Side-chain changes in an antibody Fv modelled against a DUF2188 domain-containing protein

The target is a bacterial DUF2188 domain-containing protein, with the sequence: MAKKTSSSKGNTRHVVPHSDGWANKKGGAERASSVYSTKREAEAAAREQSKREGSELVVHGQNGQIQRKDSHGNDPRNIKG

The starting Fv, numbered sequentially along VH and along VL, is: VH: QVQLVQSGAEVKKPGSSVKVSCKASGGSLSDQAVSWVRQAPGQGLEWMGWIIPIFGITNYAQKFQGRVIITADESSNTAYMELNSLKSEDTAVYYCAKPAPPKSRSYYLEEIGGFAIWGQGTMVTVSS VL: DIVLTQTPLSLPVSLGDQASISCRSSQSLVDDYGDTLLHWYLQKPGQSPKLLIYKVSNRFSGVPDRFSGSGSGTDFTLKISRVEAEDLGVYFCSQDVSGPPFTFGAGTKLELK

Predicted starting complex, target first:
């Protein structure tokens, strides 16, 4: 029997540059979940979805750099009352 | 600390192609962009494109669209830049570069802007 | 494309001098989050560029405090309070607020008189 290699990655939701603006994209996915003309719209959508999924939100800049991360329910320091 | 080590210098004829490698050590290339920047002799810096290795998403300067192919191989922790249909004006030092990793294990991400980590450069000479 | 215009292109100095380098942008470099994405690099002869200042005024790790950056909107300045021999080389400003392409200034060569 073939042994499945344990190479799972974190459950992540990304905001990345896209030719039509900014993409809301699940980590490892080939297709964007949604695309918006502005980063604010893409980030808002991605943040809402990452909260429902319990995924980590990763927001990229125009140069591909990671600008923000938010672990939502997986990080007790992220919850303030 | 992440270090970027590039392949050696190349001498090419016009019309041929070159593929430069950029191997990371001390950390994974993973979800941050790796950019390629070139510098012709005695000239300034020219950004060519980037790749986010985990997604394979690329973004190219219009000037290089159709001639440049940037790829990454996560298993070897290496990014590649291939430039086709070489001309004498493509003679340059080619750099790979990336941002520093974000500083945080917590909810806070401390972004380090700009290109903090550079490869040593690869001289590509295009001559007949 | 955003054009970054550096002045002067050549800056002859004596060791111990104060040096000032200007970078003017054709457009605002302020992103949607209020950050100004203007960075400074030093390239010494035969070496790769090295990051000095990110986001206008933040010194990168290991950069001496004689380097300072300032500016807003479209006008930016890098200052060296007392030039040392190790500071000689070419200084570039860069932006990554708008792309592709992300762009660099043409460079300012800091050299001995």
């Amino acid at each position: 029997m073939a042994k499945k290699t344990s190479s799972s990655k974190g459950n992540t939701r990304h905001v990345v540059p896209h030719s039509d603006g900014w993409a809301n994209k699940k980590g490892g996915a080939e297709r964007a979940s949604s695309v918006y003309s502005t980063k604010r719209e893409a980030e808002a959508a991605a943040r809402e979805q990452s909260k429902r999924e319990g995924s980590e939100l990763v927001v990229h800049g125009q140069n591909g750099q990671i600008q923000r991360k938010d672990s939502h329910g997986n990080d007790p320091r992220n919850i303030k009352g | 600390q992440v270090q970027l080590v590039q392949s050696g210098a190349e001498v090419k004829k016009p019309g041929s192609s070159v593929k430069v490698s950029c191997k990371a050590s001390g950390g994974s290339l993973s979800d941050q962009a790796v950019s390629w920047v070139r510098q012709a002799p005695g000239q300034g810096l020219e950004w060519m494109g980037w790749i986010i290795p985990i997604f394979g998403i690329t973004n190219y300067a219009q000037k290089f669209q159709g001639r440049v192919i940037i790829t990454a191989d996560e298993s070897s922790n290496t990014a590649y830049m291939e430039l086709n249909s070489l001309k004498s004006e493509d003679t340059a030092v080619y750099y790979c570069a990336k941002p520093a990793p974000p500083k945080s294990r917590s909810y806070y991400l401390e972004e380090i802007g700009g290109f903090a980590i550079w490869g040593q450069g690869t001289m590509v000479t295009v001559s007949s | 494309d955003i054009v970054l215009t550096q002045t002067p292109l050549s800056l002859p100095v004596s060791l111990g001098d104060q040096a000032s380098i200007s970078c003017r942008s054709s457009q605002s470099l302020v992103d949607d989050y209020g950050d100004t994405l203007l960075h400074w690099y030093l390239q010494k002869p035969g070496q790769s560029p090295k990051l000095l200042i990110y986001k206008v005024s933040n010194r990168f790790s290991g950069v001496p405090d004689r380097f300072s950056g300032s500016g807003s909107g479209t006008d930016f300045t890098l200052k060296i309070s007392r030039v040392e021999a190790e500071d000689l080389g070419v200084y570039f400003c860069s932006q990554d607020v708008s792309g592709p392409p992300f762009t660099f200034g043409a460079g300012t060569k800091l050299e001995l008189k």

All structures and binding effects described here are computed, and none has been measured.

Mutant 1 is VH p.Gln32Trp + VH p.Phe55Tyr. In the starting design, Gln32 of CDR-H1 contacts target Ile66, and Phe55 of CDR-H2 lies against target His14, Val16, Lys25 and Gly27. The predicted effect is negative, and the starting design remains the incumbent. No reliable binding mode emerges, so the new contacts are unknown. Either larger side chain could crowd the interface.

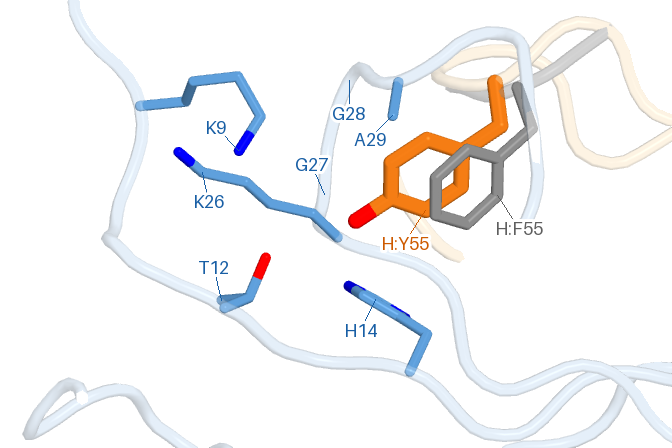
VH p.Phe55Tyr, superimposed on the starting pose near target His14 and Gly27, with the old side chain gray, the new one orange and target residues blue. Each close-up shows one of several predicted models, with close polar atoms joined by dashes; some don't hold up in repeat predictions, and the text doesn't count them.

Mutant 2, VH p.Phe55Leu, replaces only the ring that covers target His14, Val16, Lys25 and Gly27. Computed binding goes up, and this mutant becomes the incumbent. Leu55 keeps the His14 and Val16 contacts, while VH Asp31 gains a salt bridge to target Lys69. A smaller aliphatic side chain probably lets the loop settle more comfortably on this patch.

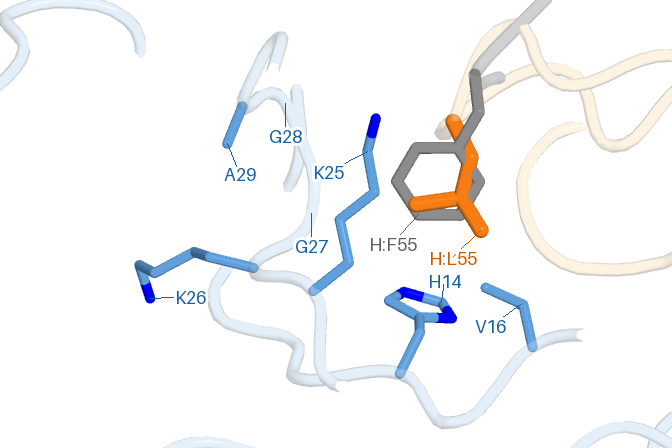
VH p.Phe55Leu beside target His14, Val16 and Lys25.

Mutant 3 is VH p.Ile57Val + VH p.Glu111Tyr. Ile57 rests on target Val16 and Lys25, and Glu111 of CDR-H3 on target Gln65 and Gln67. The pair is favored by the calculation and carried forward. In a shifted pose, Val57 only grazes the target, while Tyr111 lies against target Ile66 and Gln67. The VH Leu55 backbone now hydrogen-bonds to target Lys25, VL Asp32 pairs with target Lys39, and VL Asp96 gains a hydrogen bond to target Asn63, although VH Ile52, Pro102 and Leu109 lose some packing. An aromatic ring plausibly covers Ile66 better than a carboxylate can, but the two changes cannot be separated.

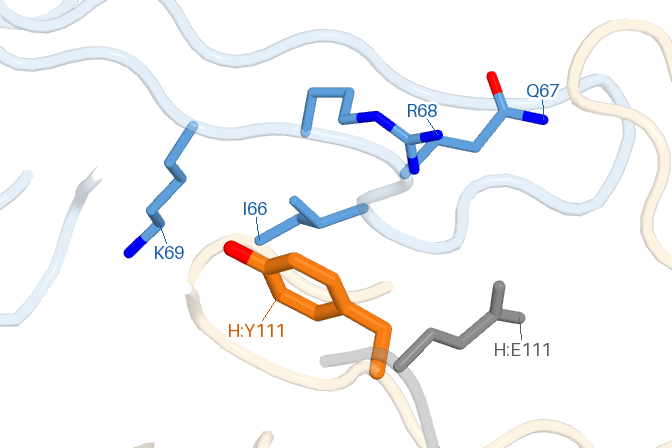
VH p.Glu111Tyr near target Ile66 and Gln67, with the earlier binder superimposed on the new pose.

Mutant 4 is VH p.Asp31Tyr + VH p.Ile54Thr + VL p.Leu37Ala. Asp31 contacts target Ile66 and pairs with target Lys69, Ile54 meets target Lys9, and Leu37 brushes target Asn63. It is expected to be a much weaker binder and is dropped. Tyr31 spreads over target Thr12, His14 and Ile66 but cannot form the salt bridge, and neither Thr54 nor Ala37 holds a contact. Hydrogen bonds from VH Leu55 to target Lys25 and from VL Asp31 to target Gln67 also vanish. The added packing apparently fails to repay these losses.

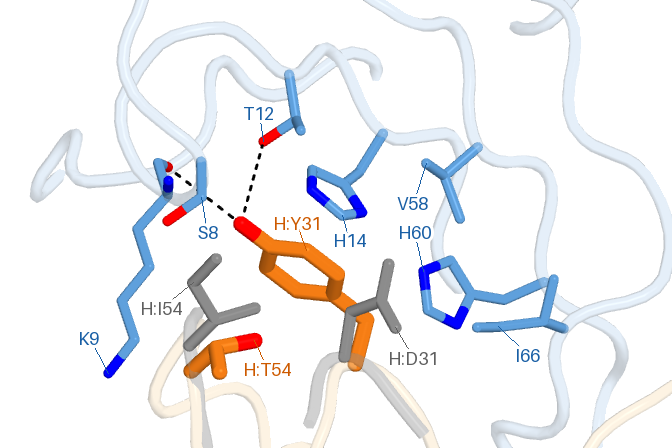
VH p.Asp31Tyr + VH p.Ile54Thr near target Lys9, Thr12, His14 and Ile66.

Mutant 5, VH p.Asp31Tyr + VH p.Tyr111Glu, replaces the partner of target Lys69 and the ring on target Ile66 and Gln67. It is inferior by the score, so mutant 3 stays. Tyr31 reaches target Thr12, His14, Val58 and Ile66, the restored Glu111 contacts only target Gln65, and VH Leu109 regains target Lys69. Losing the salt bridge, the ring at 111 or both probably outweighs the new contacts.

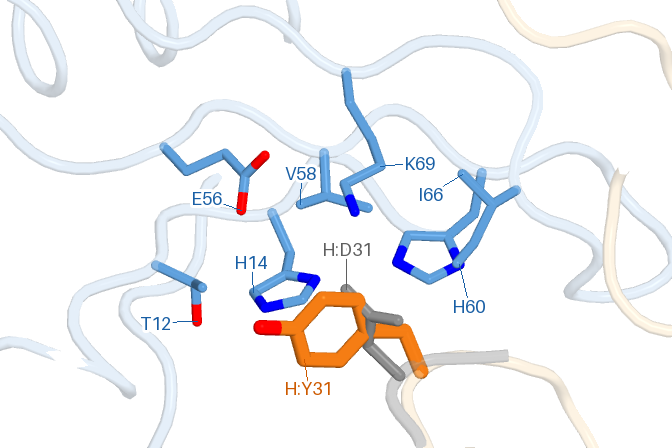
VH p.Asp31Tyr among target Thr12, His14, Val58, Ile66 and Lys69.

Mutant 6 is VH p.Leu55Tyr, at a residue that contacts target His14 and hydrogen-bonds to target Lys25 through its backbone. Computed binding goes down sharply, and leucine is kept. Tyr55 still meets His14, but the backbone bond disappears and the pose moves, separating VH Gln32, Ala33 and Trp50 from target Ile66, Gly64 and Pro17, respectively. Together with mutant 2, this suggests that an aromatic ring is too bulky here.

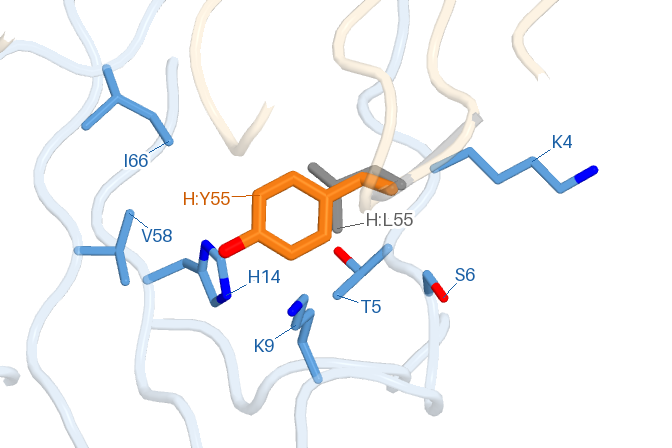
VH p.Leu55Tyr near target Lys9 and His14, with the earlier binder superimposed on the new pose.

Mutant 7 is VH p.Tyr111Trp + VH p.Gly114Lys. Tyr111 covers target Ile66 and Gln67, and Gly114 lightly touches target Gln65. The calculation strongly disfavors the pair, which is discarded. The complex cannot be placed with confidence, so any explanation is tentative: both changes add bulk to CDR-H3, and replacing glycine may also restrict the loop's backbone.

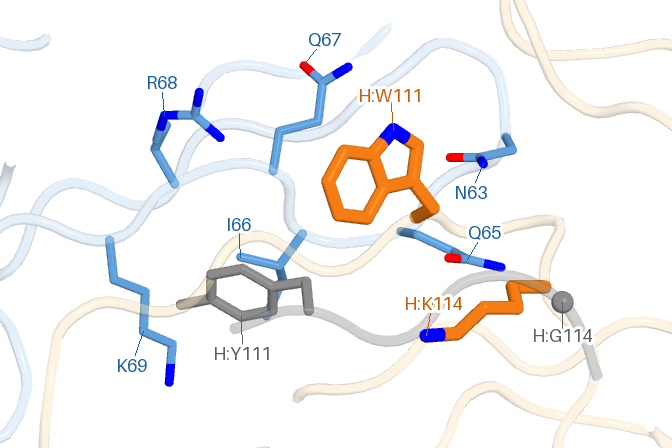
VH p.Tyr111Trp + VH p.Gly114Lys, superimposed on the incumbent's pose beside target Gln65, Ile66 and Gln67.

Mutant 8 is VH p.Asn59Arg + VH p.Tyr108Phe. Both original residues are peripheral, with Asn59 skimming target Pro17 and Gln62, and Tyr108 skimming target Arg77. The predicted effect is negative, leaving mutant 3 in place. Arg59 settles on Pro17, and Phe108 has no lasting contact. VH Gln32 and Ala33 gain hydrogen bonds to the target backbone, and VH Ile52 regains target Gly64. However, VH Trp50 loses its bond to the backbone of target Asn63, and VL Asp32 its salt bridge to target Lys39. These lost interactions may be the more valuable ones.

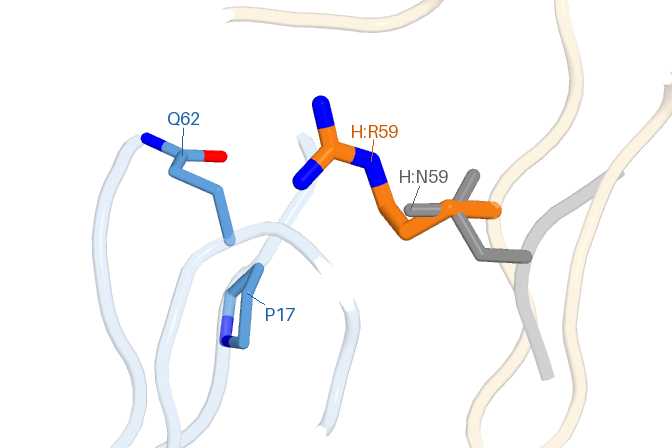
VH p.Asn59Arg beside target Pro17 and Gln62.

Mutant 9 is VH p.Asp31Ile + VH p.Ile52Ala + VH p.Gly114Gln. The original residues contact target Ile66 and Lys69, target His60 and, faintly, target Gln65, respectively. A weaker binder is expected, and the changes are not retained. The Fv adopts a different pose, in which Gln114 hydrogen-bonds to the backbone of target Asn63 but Ile31 and Ala52 make no stable contact. Removing a charge pair and a hydrophobic contact together may leave too little to hold the earlier orientation.

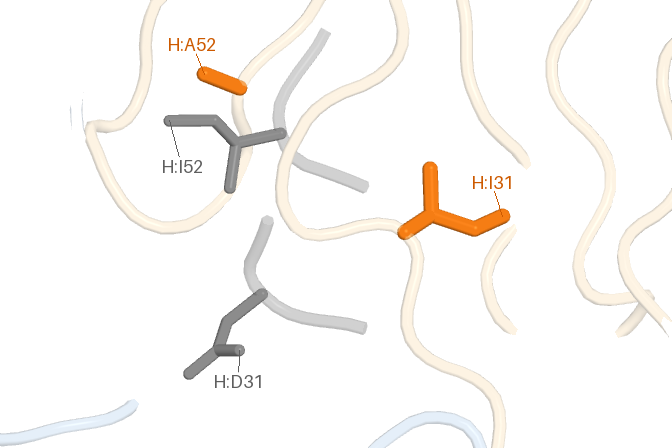
VH p.Asp31Ile + VH p.Ile52Ala, with the earlier binder superimposed on the new pose and no target residue near enough to draw.

Mutant 10 is VH p.Ile52Leu + VL p.Phe102Lys. Ile52 sits against target His60, and Phe102 of CDR-L3 against target Gln62 and Asn63. It is far inferior by the score and is set aside. Leu52 preserves the His60 contact, but Lys102 only just reaches Asn63, and VH Asp31 loses target Ile66 and Lys69. Trading a flat ring for a flexible, charged chain is the likelier cause, although neither change is tested alone.

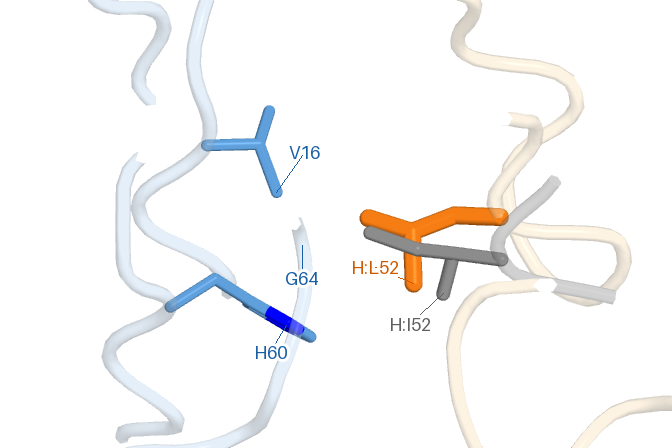
VH p.Ile52Leu near target Val16, His60 and Gly64.

Mutant 11 is VH p.Tyr108Arg + VL p.Tyr33Asn + VL p.Asp35Asn. Tyr108 grazes target Arg77, Tyr33 of CDR-L1 hydrogen-bonds to target Glu43 and lies against target Gln67 and Arg68, and Asp35 has no regular partner. The predicted effect is positive, making this the incumbent. Asn33 gives up Glu43, keeps Gln67 and hydrogen-bonds to Arg68, while Arg108 and Asn35 make no persistent contact. A compact amide may suit this polar surface, but the other changes could contribute indirectly.

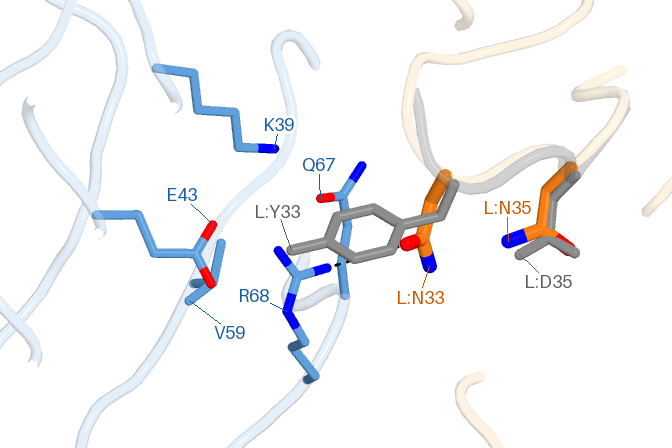
VL p.Tyr33Asn + VL p.Asp35Asn near target Glu43, Gln67 and Arg68.

Mutant 12 is VH p.Leu55Met + VL p.Gly99Asp. Leu55 now contacts target His14, Val16 and Lys25, and Gly99 brushes target Gln62. Computed binding goes down, so mutant 11 stands. Met55 retains His14 and Lys25, including the backbone hydrogen bond, but exchanges Val16 for target Gly27. Asp99 remains marginal. Branched leucine may fit Val16 better, or aspartate may strain CDR-L3.

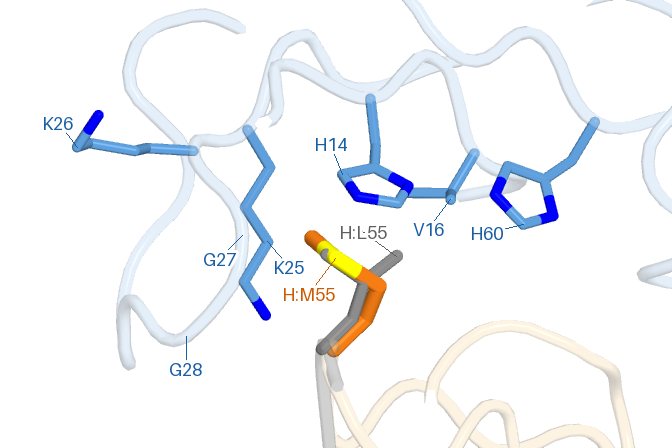
VH p.Leu55Met beside target His14, Val16, Lys25 and Gly27.

Mutant 13 is VH p.Trp50Met + VH p.Gly56Tyr. Trp50 spans target Pro17, Asn63 and Gly64 and hydrogen-bonds to the Asn63 backbone, whereas Gly56 has no consistent contact. This combination is disfavored by the calculation and dropped. Met50 keeps only the packing on Asn63, and Tyr56 reaches target Gly28. CDR-H3 gains contacts with target Gln65 and Arg68, while VH Tyr111 leaves target Ile66. Methionine lacks both the broad face and the NH donor of the indole, which probably contributes to the decline.

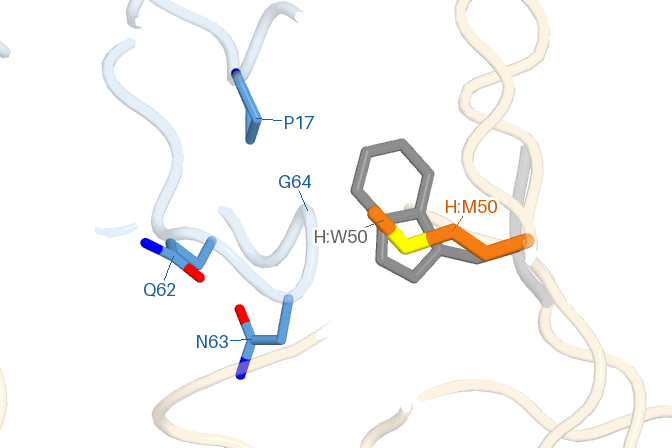
VH p.Trp50Met beside target Pro17, Asn63 and Gly64.

Mutant 14 is VH p.Ile54Met + VH p.Val57Gly. Ile54 forms a backbone-to-backbone hydrogen bond with target Gly28, and Val57 contacts target Val16. The mutant is expected to bind more weakly, and the incumbent is unchanged. Met54 extends over target Lys9, His14 and Gly27 without that bond, and Gly57 loses Val16. Removing both branched side chains may loosen CDR-H2.

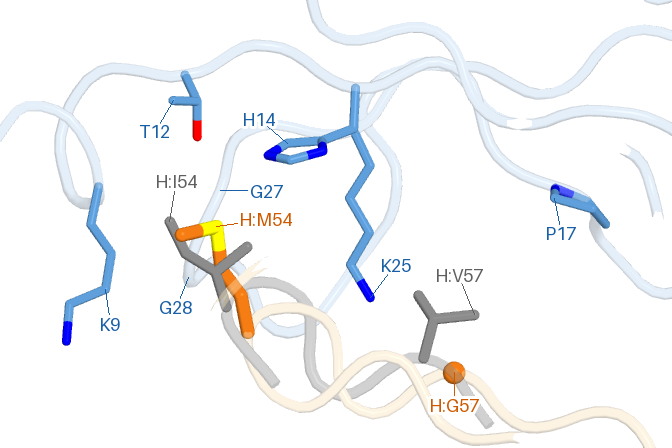
VH p.Ile54Met + VH p.Val57Gly near target Lys9, His14 and Gly27.

Mutant 15 is VL p.Asp31Asn + VL p.Pro100Asn. Asp31 hydrogen-bonds to target Gln67, and Pro100 has no sustained contact. It is superior by the score and takes over as the incumbent. Asn31 only skims Gln67, Asn100 stays clear of the target, and VL Asn33 loses its bond to target Arg68. The contacts do not explain the gain.

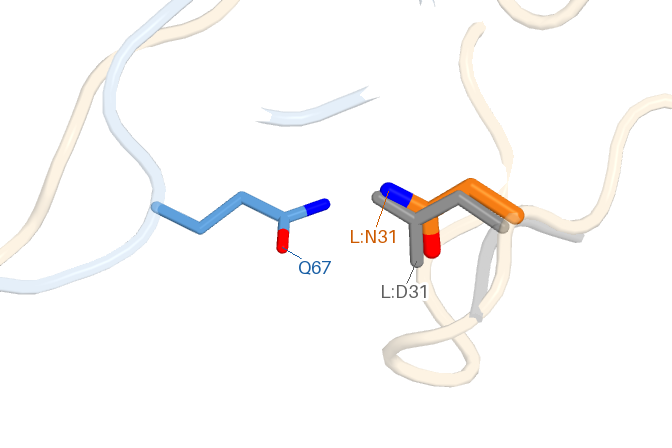
VL p.Asp31Asn beside target Gln67.

Mutant 16 is VH p.Tyr111Thr + VH p.Phe115Pro + VL p.Asp96Ile. Tyr111 lies on target Ile66 and Gln67, Phe115 grazes target Gln65, and Asp96 engages target Asn63 through both side chain and backbone. The predicted effect is strongly negative, and the changes are discarded. Thr111 trades packing for hydrogen bonds with Gln65 and the Ile66 backbone, Pro115 makes no firm contact, and Ile96 keeps only its backbone bond. VH Trp50 and Pro99 also lose target Pro17 and Gln65, respectively. The lost ring, the lost carboxylate and a proline-distorted loop could each contribute.

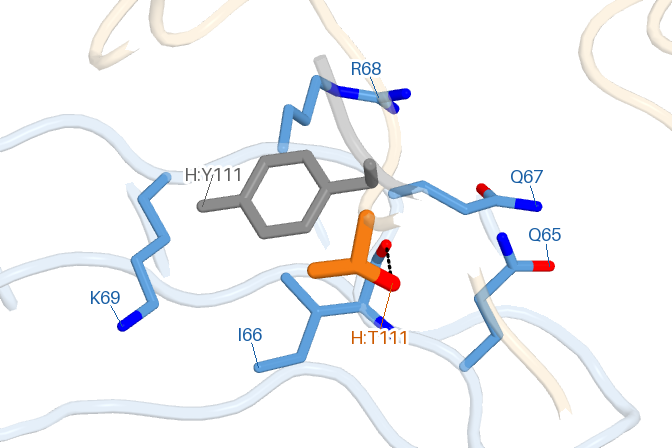
VH p.Tyr111Thr beside target Gln65, Ile66 and Gln67.

The best design overall is mutant 15, which has a confidently modelled interface and is expected to be a much stronger binder than the start. It carries VH p.Phe55Leu + VH p.Ile57Val + VH p.Tyr108Arg + VH p.Glu111Tyr + VL p.Asp31Asn + VL p.Tyr33Asn + VL p.Asp35Asn + VL p.Pro100Asn.

Its sequence is: VH: QVQLVQSGAEVKKPGSSVKVSCKASGGSLSDQAVSWVRQAPGQGLEWMGWIIPILGVTNYAQKFQGRVIITADESSNTAYMELNSLKSEDTAVYYCAKPAPPKSRSYRLEYIGGFAIWGQGTMVTVSS VL: DIVLTQTPLSLPVSLGDQASISCRSSQSLVNDNGNTLLHWYLQKPGQSPKLLIYKVSNRFSGVPDRFSGSGSGTDFTLKISRVEAEDLGVYFCSQDVSGNPFTFGAGTKLELK

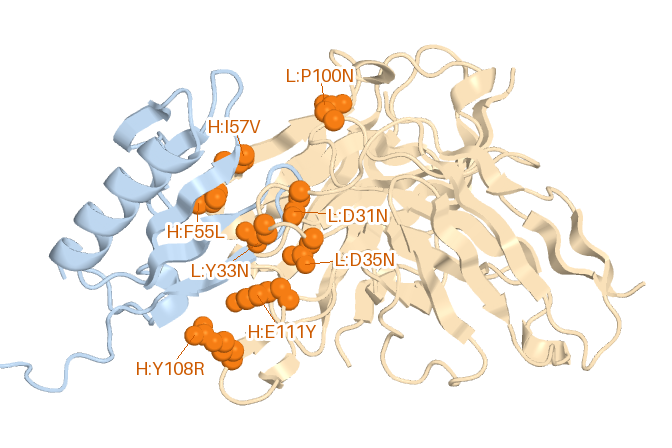
The final complex, with the target pale blue, the binder pale orange and side chains that differ from the start shown as orange spheres.

The predictions favor a binder that closely covers the target stretch from Asn63 to Gln67. Target Asn63 takes hydrogen bonds from VH Trp50 and VL Asp96 and packing from the ring of VL Phe102. VH Ala33 and Pro99 lie against target Gly64 and Gln65, and VH Tyr111 against target Ile66 and Gln67, with the small amide of VL Asn33 alongside. In CDR-H2, branched aliphatic residues are preferred: VH Leu55 on target His14, Val16 and Lys25, VH Ile52 on target His60 and Gly64, and VH Ile54 at target Gly27 and Gly28. Acidic residues appear useful where they meet a lysine, as VH Asp31 does with target Lys69 and VL Asp32 with target Lys39, whereas VL 31 and 35 accept asparagine.

The calculations argue most directly against an aromatic ring at VH 55. With less certainty, because these changes come in combinations, they also disfavor removing the VH Asp31 charge, shrinking VH Trp50, replacing VH Tyr111, adding a long side chain at VH Gly114, or giving up VL Asp96 or Phe102. Extra packing gained at the expense of an established salt bridge or backbone hydrogen bond generally accompanies weaker predicted binding.